Target, DUF2007 domain-containing protein (the sequence may be one domain of it): MWVDFKKAPNLMIAEMWKELLEGEGLPTQLLPEGHILSWGEQIPYRIMVPRGREHVAEEILRKL
Starting design, a nanobody of 125 residues: QVQLQESGGGLVQAGGSLRLSCAASGRTSGIRAMGWFRQAPGKEREFVAAILLKSGNTKYVDSVKGRFTISRDNSKNTVYLEMNSLKPEDTAVYYCGAWRFIRDGDDLIVVVDYWGQGTQVTVSS

In silico complex, binder last:
Amino acid sequence: MWVDFKKAPNLMIAEMWKELLEGEGLPTQLLPEGHILSWGEQIPYRIMVPRGREHVAEEILRKL
Amino acid sequence: QVQLQESGGGLVQAGGSLRLSCAASGRTSGIRAMGWFRQAPGKEREFVAAILLKSGNTKYVDSVKGRFTISRDNSKNTVYLEMNSLKPEDTAVYYCGAWRFIRDGDDLIVVVDYWGQGTQVTVSS
Repeated sequence: MWVDFKKAPNLMIAEMWKELLEGEGLPTQLLPEGHILSWGEQIPYRIMVPRGREHVAEEILRKL
Repeated sequence: QVQLQESGGGLVQAGGSLRLSCAASGRTSGIRAMGWFRQAPGKEREFVAAILLKSGNTKYVDSVKGRFTISRDNSKNTVYLEMNSLKPEDTAVYYCGAWRFIRDGDDLIVVVDYWGQGTQVTVSS
């Protein structure tokens, strides 16, 4: 039910994306990129939004 | 425009403590995080600590974990860096930075969009 929307270079940047999107009412999940055994805060993160709600995410960005 | 004003730097002996402050003024509403970088002579500016202004979540470079604490006072648009157990290798100019979303062509990215002028921290043996 979740699709990739953006990538962030680390967890801190990913958290800023999540705060932006959820502040506008769009649920957001963060998943680390790569193998589960390599997970940490200094690796890229996938910023995920609900399937079918991508246009909401795009509208939030457009209004910035 | 946003202006960042650092204060609290100085000279201290190893093992000592300092508390840095960074006050943001101007159009601050778009700032998502604030934090600190440092630059020693002849070296690249390096990340030290940051705090997400909405959630309060914090991040530190490994070399300062357990010694430095970042905090915020959103009512004053101010962040603080409490530096304890200082070492000579912490000697640097400390810069306050603010993260914001900016447009880069068709993309939107998160960058440090504003910098302070820096405050010198010198830790003597």

The site on the target is mostly helical. Its greasy part is made of L11, M12, I13, M16, W17, L20 and L61, with L64 in a loop beside them. Around these sit the charged residues: E15 and E19 on the helix, E41 in a loop, and K6 on a strand. Residues in both chains are numbered sequentially along the sequences shown, not by an antibody scheme.

The starting nanobody meets this surface with all three CDRs. In CDR1, R32 and A33 rest against the target's M16. In CDR2, A50 and L52 cover M12, with L52 reaching on to E15, M16 and E19, while S55 hydrogen-bonds to E19 and K59 pairs with E41. CDR3 does the most: W99 sits on M12 and M16, F101 lies among M16, W17, L20 and L64, L108 touches W17, L61 and L64, and V110 meets I13. R103 hydrogen-bonds to the target's backbone at L61 and L64, and D107 forms a salt bridge with K6.

Every structure and every effect on binding described here was computed by a structure prediction model; none was measured in a laboratory. Each design is compared with the reference, the best design so far, and its substitutions are kept only if it scores above that reference.

The first design carries three CDR3 substitutions, W99S, F101L and L108W. It scores far below the reference. In the reference, W99 covers M12 and M16, F101 fills the space between M16, W17, L20 and L64, and L108 lies against W17, L61 and L64. With all three changed, the model no longer settles on a placement for the binder, so the new contacts can't be read. One plausible factor is W99S, which puts a small polar side chain where a large aromatic one covered two methionines.

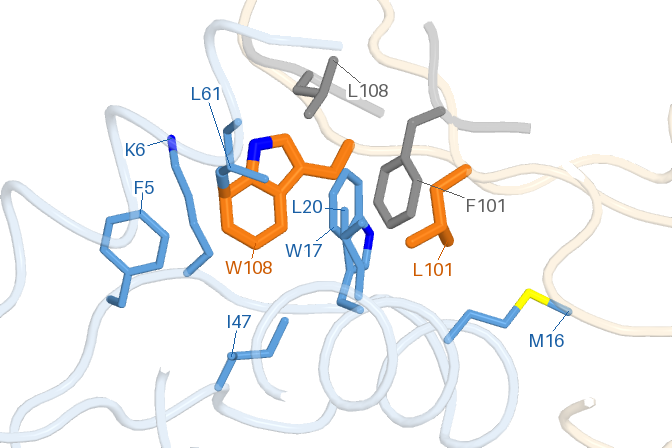
Close-up of L108W and F101L, with the old side chains in gray, the new ones in orange and target residues including W17, L20 and L61 in blue. Throughout, dashed lines are the polar contacts of just the one model drawn; the text counts only contacts that most of the models share.

The next design combines A50L and L52P in CDR2 with D107T in CDR3, and it too falls far below the reference. A50 and L52 both touch the target's M12, L52 also reaches E15, M16 and E19, and D107 pairs with K6. Again no dependable placement comes out. D107T may contribute, since threonine has no charge to offer K6, but the three changes can't be separated.

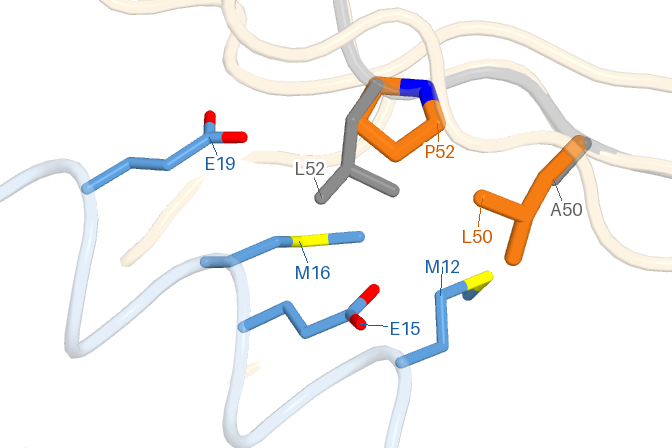
L52P and A50L laid onto the earlier design's pose, near the target's M12, E15, M16 and E19.

K59E, D107H and L108F come together in the following design, which scores far below the reference. K59 had touched M12 and paired with E41, D107 had paired with K6, and L108 had lain against W17, L61 and L64. The model gives no trustworthy arrangement to replace these contacts. K59E looks unhelpful on charge alone, as it sets an acid near the target's E41.

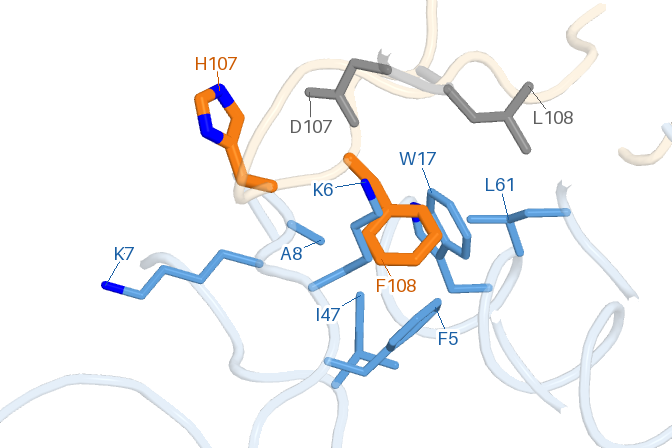
L108F and D107H laid onto the earlier design's pose, near target residues including K6, W17 and L61.

S55Y is a single substitution in CDR2, and it scores below the reference. S55 had hydrogen-bonded to the target's E19. Y55 instead lies against G23 and E24 and hydrogen-bonds to E24, and the whole binder shifts. K59 now touches E15, and R103 gains L61 and a salt bridge with E58, but A33 loses M16, A50 loses M12 and L52 loses E15. The larger side chain probably doesn't fit where serine did, and the new contacts don't make up for the central ones given up.

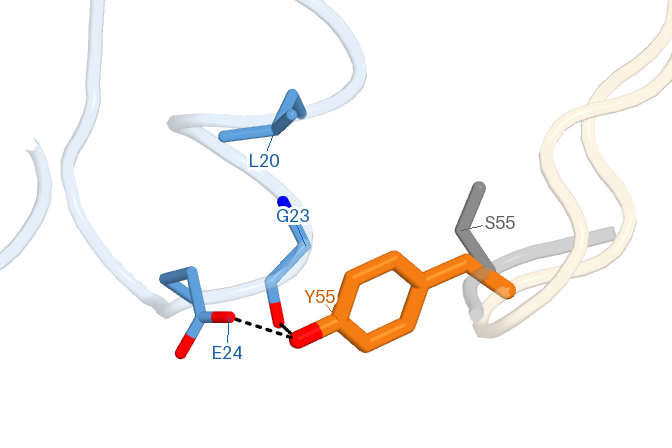
S55Y near the target's L20, G23 and E24, with the old binder laid onto the new pose.

Another triple changes S55N in CDR2 and R103W and L108E in CDR3. The result is far below the reference. It puts at risk the hydrogen bond from S55 to E19, those from R103 to the backbone of L61 and L64, and the greasy contact of L108 with W17, L61 and L64. No reliable pose shows what became of them. L108E is the easiest to fault, because it places a charge among greasy target side chains.

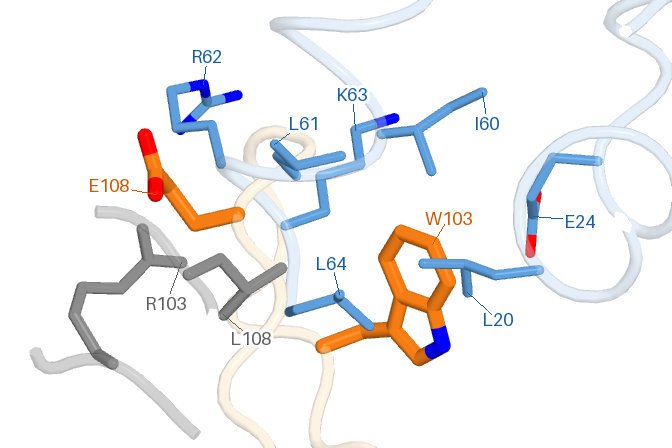
R103W and L108E laid onto the earlier design's pose, near target residues including L61, R62 and L64.

R32I in CDR1, L52G in CDR2 and D107N in CDR3 make up the next design, which scores below the reference. R32 had rested on M16, L52 had spanned M12, E15, M16 and E19, and D107 had held K6. The predicted placement is too uncertain to show what replaces them. L52G is a likely contributor, since glycine has no side chain with which to cover those four residues.

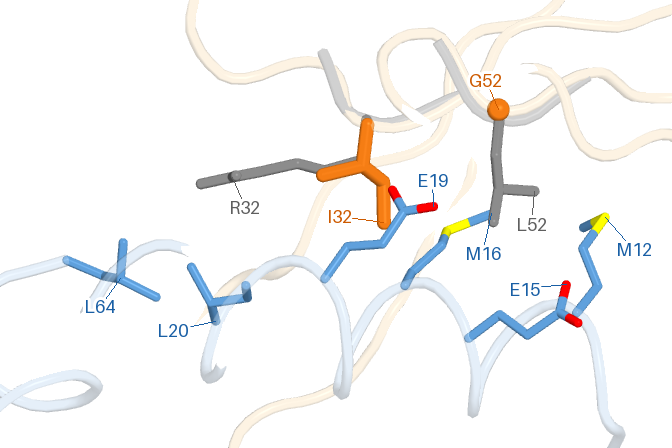
L52G and R32I laid onto the earlier design's pose, near target residues including M12, E15, M16 and E19.

F101Y changes one residue in CDR3, and the design drops far below the reference. F101 had been surrounded by the target's M16, W17, L20 and L64, and with tyrosine the model loses its confident placement altogether. Tyrosine is phenylalanine plus a hydroxyl, so the likely difficulty is a polar group in a greasy setting.

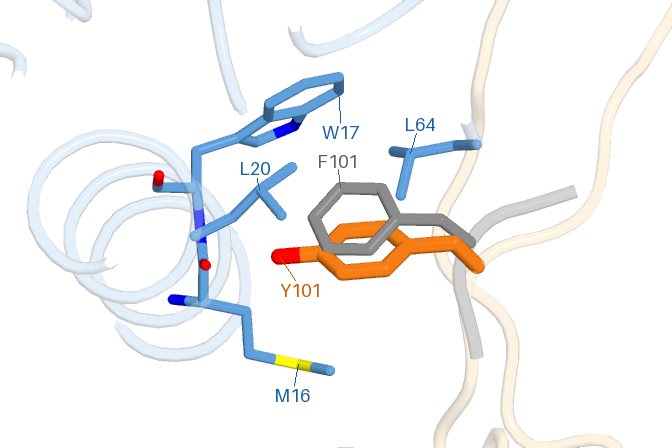
Close-up of F101Y near the target's M16, W17, L20 and L64.

The same position changes again in a design with R32W, K54R and F101P. It lands far below the reference. R32 had lain against M16, K54 had made only marginal contact with E19 and G23, and F101 had held its greasy cluster. The binder's placement is again unresolved. F101P takes away the aromatic ring, a plausible part of the loss, though the other two changes may share in it.

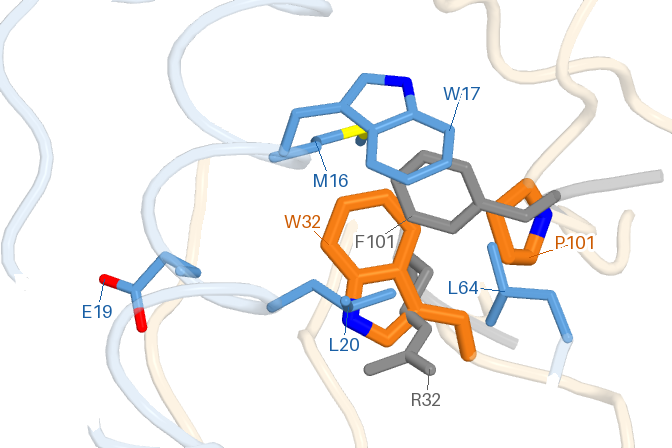
Close-up of F101P and R32W near target residues including M16, W17 and L20.

A50L, F101W and V110A are next, and they score far below the reference. A50 had touched M12, F101 had sat among M16, W17, L20 and L64, and V110 had met I13. What the new side chains touch can't be judged, because the model doesn't place the binder with confidence. A50L may be too bulky for a spot that alanine fills against M12, but nothing here isolates it.

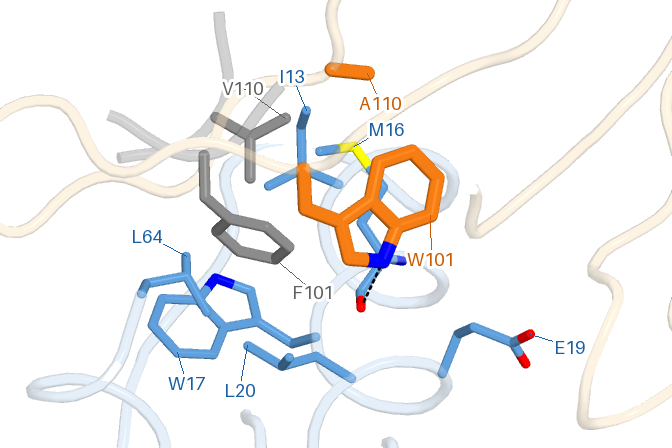
Close-up of F101W and V110A near target residues including I13, M16, W17 and L20.

K59W is a lone substitution in CDR2. It scores above the reference and becomes the new one. The salt bridge from K59 to the target's E41 is gone, while W59 keeps M12 and adds E15. Nearby, N57 gains a hydrogen bond to E15. A broad aromatic side chain probably covers this greasy patch better than lysine does, enough to outweigh the lost charge pair.

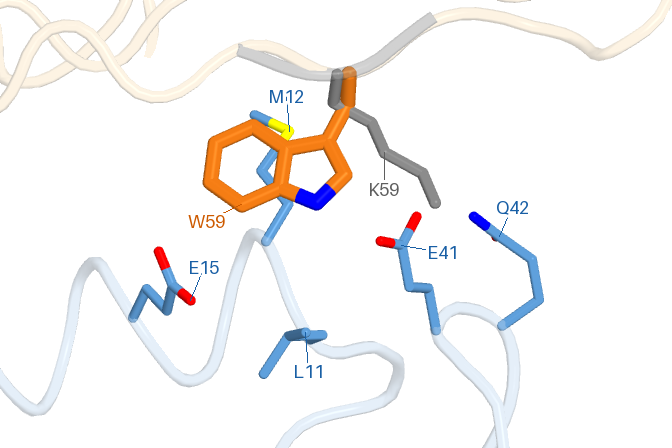
Close-up of K59W near target residues including L11, M12, E15 and E41.

With W59 in place, the next design adds L52P, S55R and R103D, and scores far below the reference. The binder shifts on the target. P52 has no lasting contact, R55 only grazes E19 and G23, and D103 touches L61 and pairs with K6, a partner that D107 then loses. W59 gains M16 and L108 gains K6, but A50 no longer meets M12, N57 loses E15, and the binder's D62 comes near E41, acid against acid. R103D seems to duplicate a charge the binder already supplied, while giving up R103's hydrogen bonds to the target's backbone.

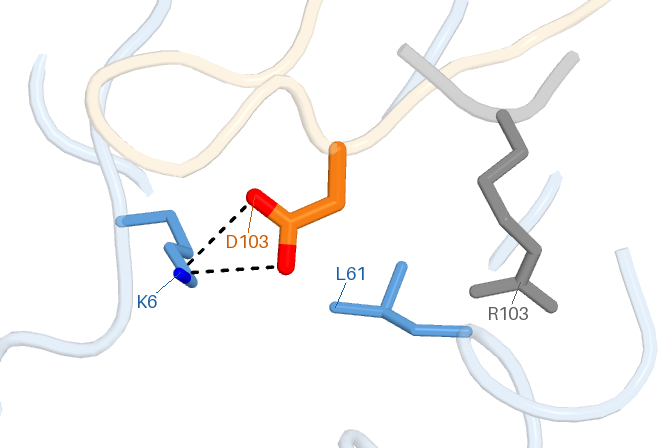
R103D near the target's K6 and L61, with the old binder laid onto the new pose.

L52G, W99L and L108F form another triple, and this one is far below the reference as well. G52 barely reaches E19, and L99 makes no steady contact where W99 had covered M12 and M16. F108 does well by itself, touching M16, W17, L20 and L64. The pose moves, though: R32 and K54 now pair with E24 and K54 also meets G23, while A50 loses M12, N57 loses E15 and F101 loses W17. The smaller side chains at 52 and 99 probably leave too little greasy cover over the helix.

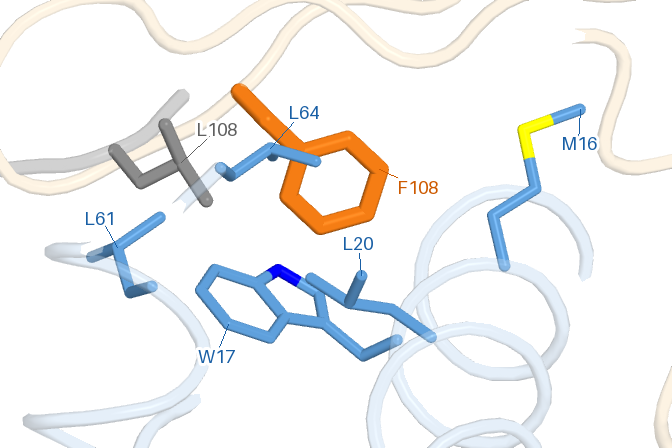
Close-up of L108F near target residues including M16, W17, L20 and L64.

N57Q lengthens a CDR2 side chain by one carbon, and the design scores about level with the reference, which stays in place. N57 had hydrogen-bonded to the target's E15; Q57 rests against E15 without that bond. The two side chains are close in chemistry, and the hydrogen bond appears to be worth little in the prediction.

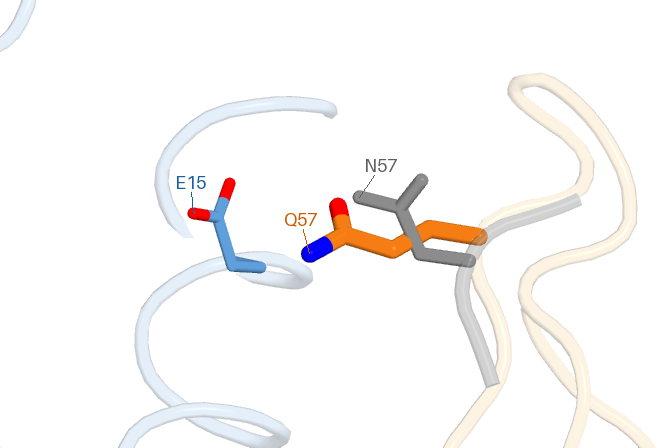
Close-up of N57Q near the target's E15.

N57S in CDR2 joins L108I and V110I in CDR3, and the combination scores above the reference, so all three are carried forward. The contacts don't explain why. S57 has no steady contact, I108 keeps W17 and L61 but gives up L64, I110 keeps I13 and M16 but gives up W17, and A50 loses M12. At 108 and 110 the side chains at least remain greasy, as the surface there would suggest.

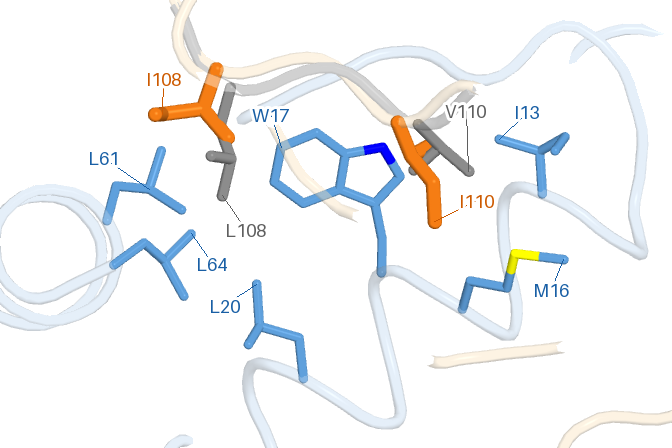
Close-up of L108I and V110I near target residues including I13, M16, W17 and L61.

L52Y, S55Y and D107W go into the next design, which scores far below the reference. L52 had touched E15, M16 and E19, S55 had hydrogen-bonded to E19, and D107 had paired with K6. No confident arrangement emerges with the three large aromatics. D107W leaves K6 without its acidic partner, which may be part of the problem.

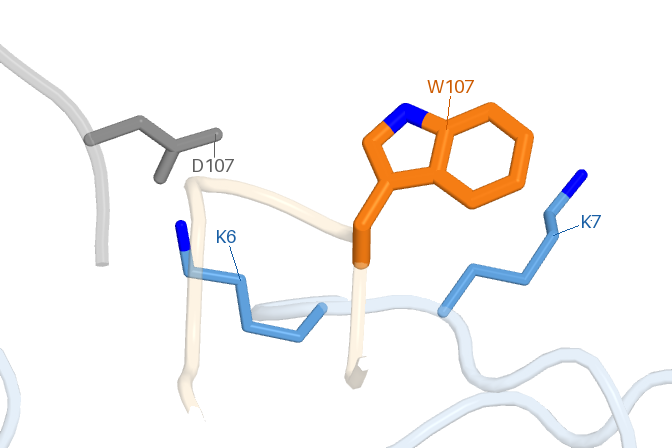
D107W laid onto the earlier design's pose, near the target's K6 and K7.

R32L, S57N and W59K come next, the last two restoring residues of the starting design. Together they score below the reference. L32 gains M16, where R32 had only grazed L20 and L64, and N57 just brushes E19. W59 had spread over L11, M12, E15 and E41; K59 keeps M12 and forms a salt bridge with E15. I110 gains W17, but F101 loses M16 and R103 loses its hydrogen bond to the backbone of R62. The smaller greasy area of lysine at 59 is a reasonable suspect, in line with the earlier K59W result.

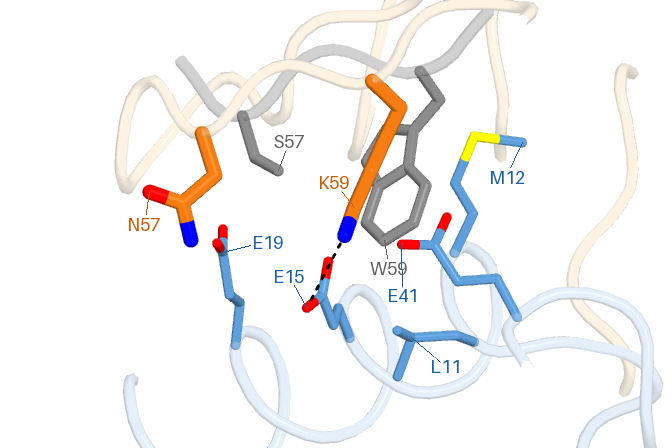
Close-up of W59K and S57N near target residues including L11, M12, E15 and E41.

S55D, F101N and R103M are the next set, and the design ends far below the reference. They replace the hydrogen bond to E19, the aromatic side chain among M16, W17, L20 and L64, and the hydrogen bonds to the backbone of L61, R62 and L64. The model can't place this binder reliably. S55D would bring a negative charge towards the target's E19, which probably doesn't help.

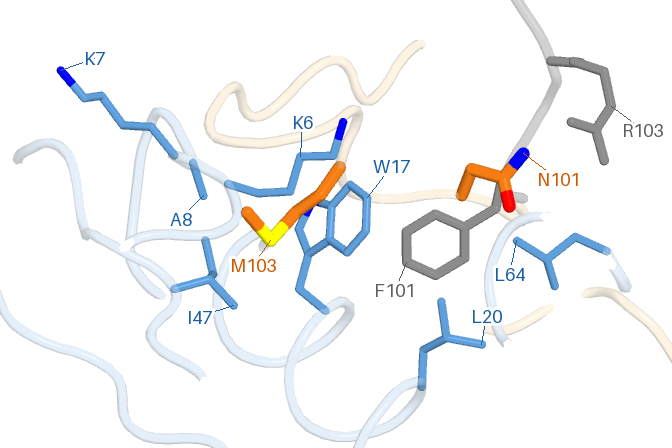
R103M and F101N laid onto the earlier design's pose, near target residues including W17, L20 and L64.

The last design carries I102V, I110V and D113A, all in CDR3. It scores above the reference and replaces it. Positions 102 and 113 have no steady contact with the target before or after. V110, the original residue, keeps I13 and M16 and regains W17, while R32 regains M16 and A50 regains M12. The slimmer valine may let the neighboring parts settle closer, but the three changes were made together and the gain can't be assigned to one.

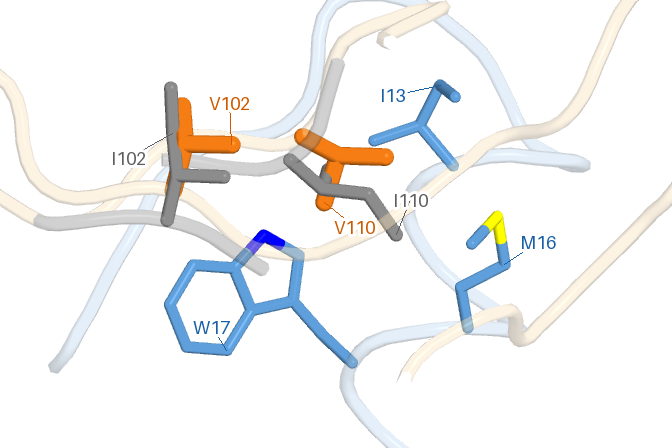
Close-up of I110V and I102V near the target's I13, M16 and W17.

That last design is the best overall, predicted to be far better than the start. It differs from the start by N57S, K59W, I102V, L108I and D113A.

Final design: QVQLQESGGGLVQAGGSLRLSCAASGRTSGIRAMGWFRQAPGKEREFVAAILLKSGSTWYVDSVKGRFTISRDNSKNTVYLEMNSLKPEDTAVYYCGAWRFVRDGDDIIVVVAYWGQGTQVTVSS

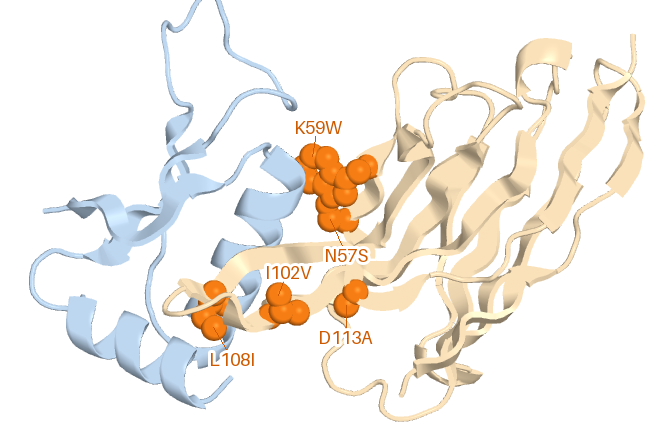
The whole final complex, with the target in pale blue, the binder in pale orange and the side chains that differ from the start as orange spheres.

What this target wants, as far as the predictions go, is a greasy surface held in place by a few polar contacts. Position 101 is the clearest case: they favor phenylalanine among M16, W17, L20 and L64, and even the added hydroxyl of tyrosine, tested alone, costs a great deal. Position 59 favors tryptophan over lysine, spread across L11, M12, E15 and E41. That too was tested alone, and the design that brought lysine back scored lower, though with other changes.

Other lessons are less certain because the edits came in groups. W99 over M12 and M16, and L52 along the helix, appear in no successful design once replaced. Position 50 seems to suit a small alanine. Positions 108 and 110 favor medium-sized greasy side chains, isoleucine or leucine at the first and valine or isoleucine at the second; a charge at 108 is best avoided.

Among the polar positions, the predictions favor keeping D107 opposite K6, R103 for its hydrogen bonds to the target's backbone at L61, R62 and L64, and S55 beside E19, where tyrosine alone already scores lower. Position 57 is more forgiving, since its hydrogen bond to E15 can go without a predicted penalty. Acids near E19 and E41 are poor bets, and so are substitutions that shift the binder away from M12 and M16.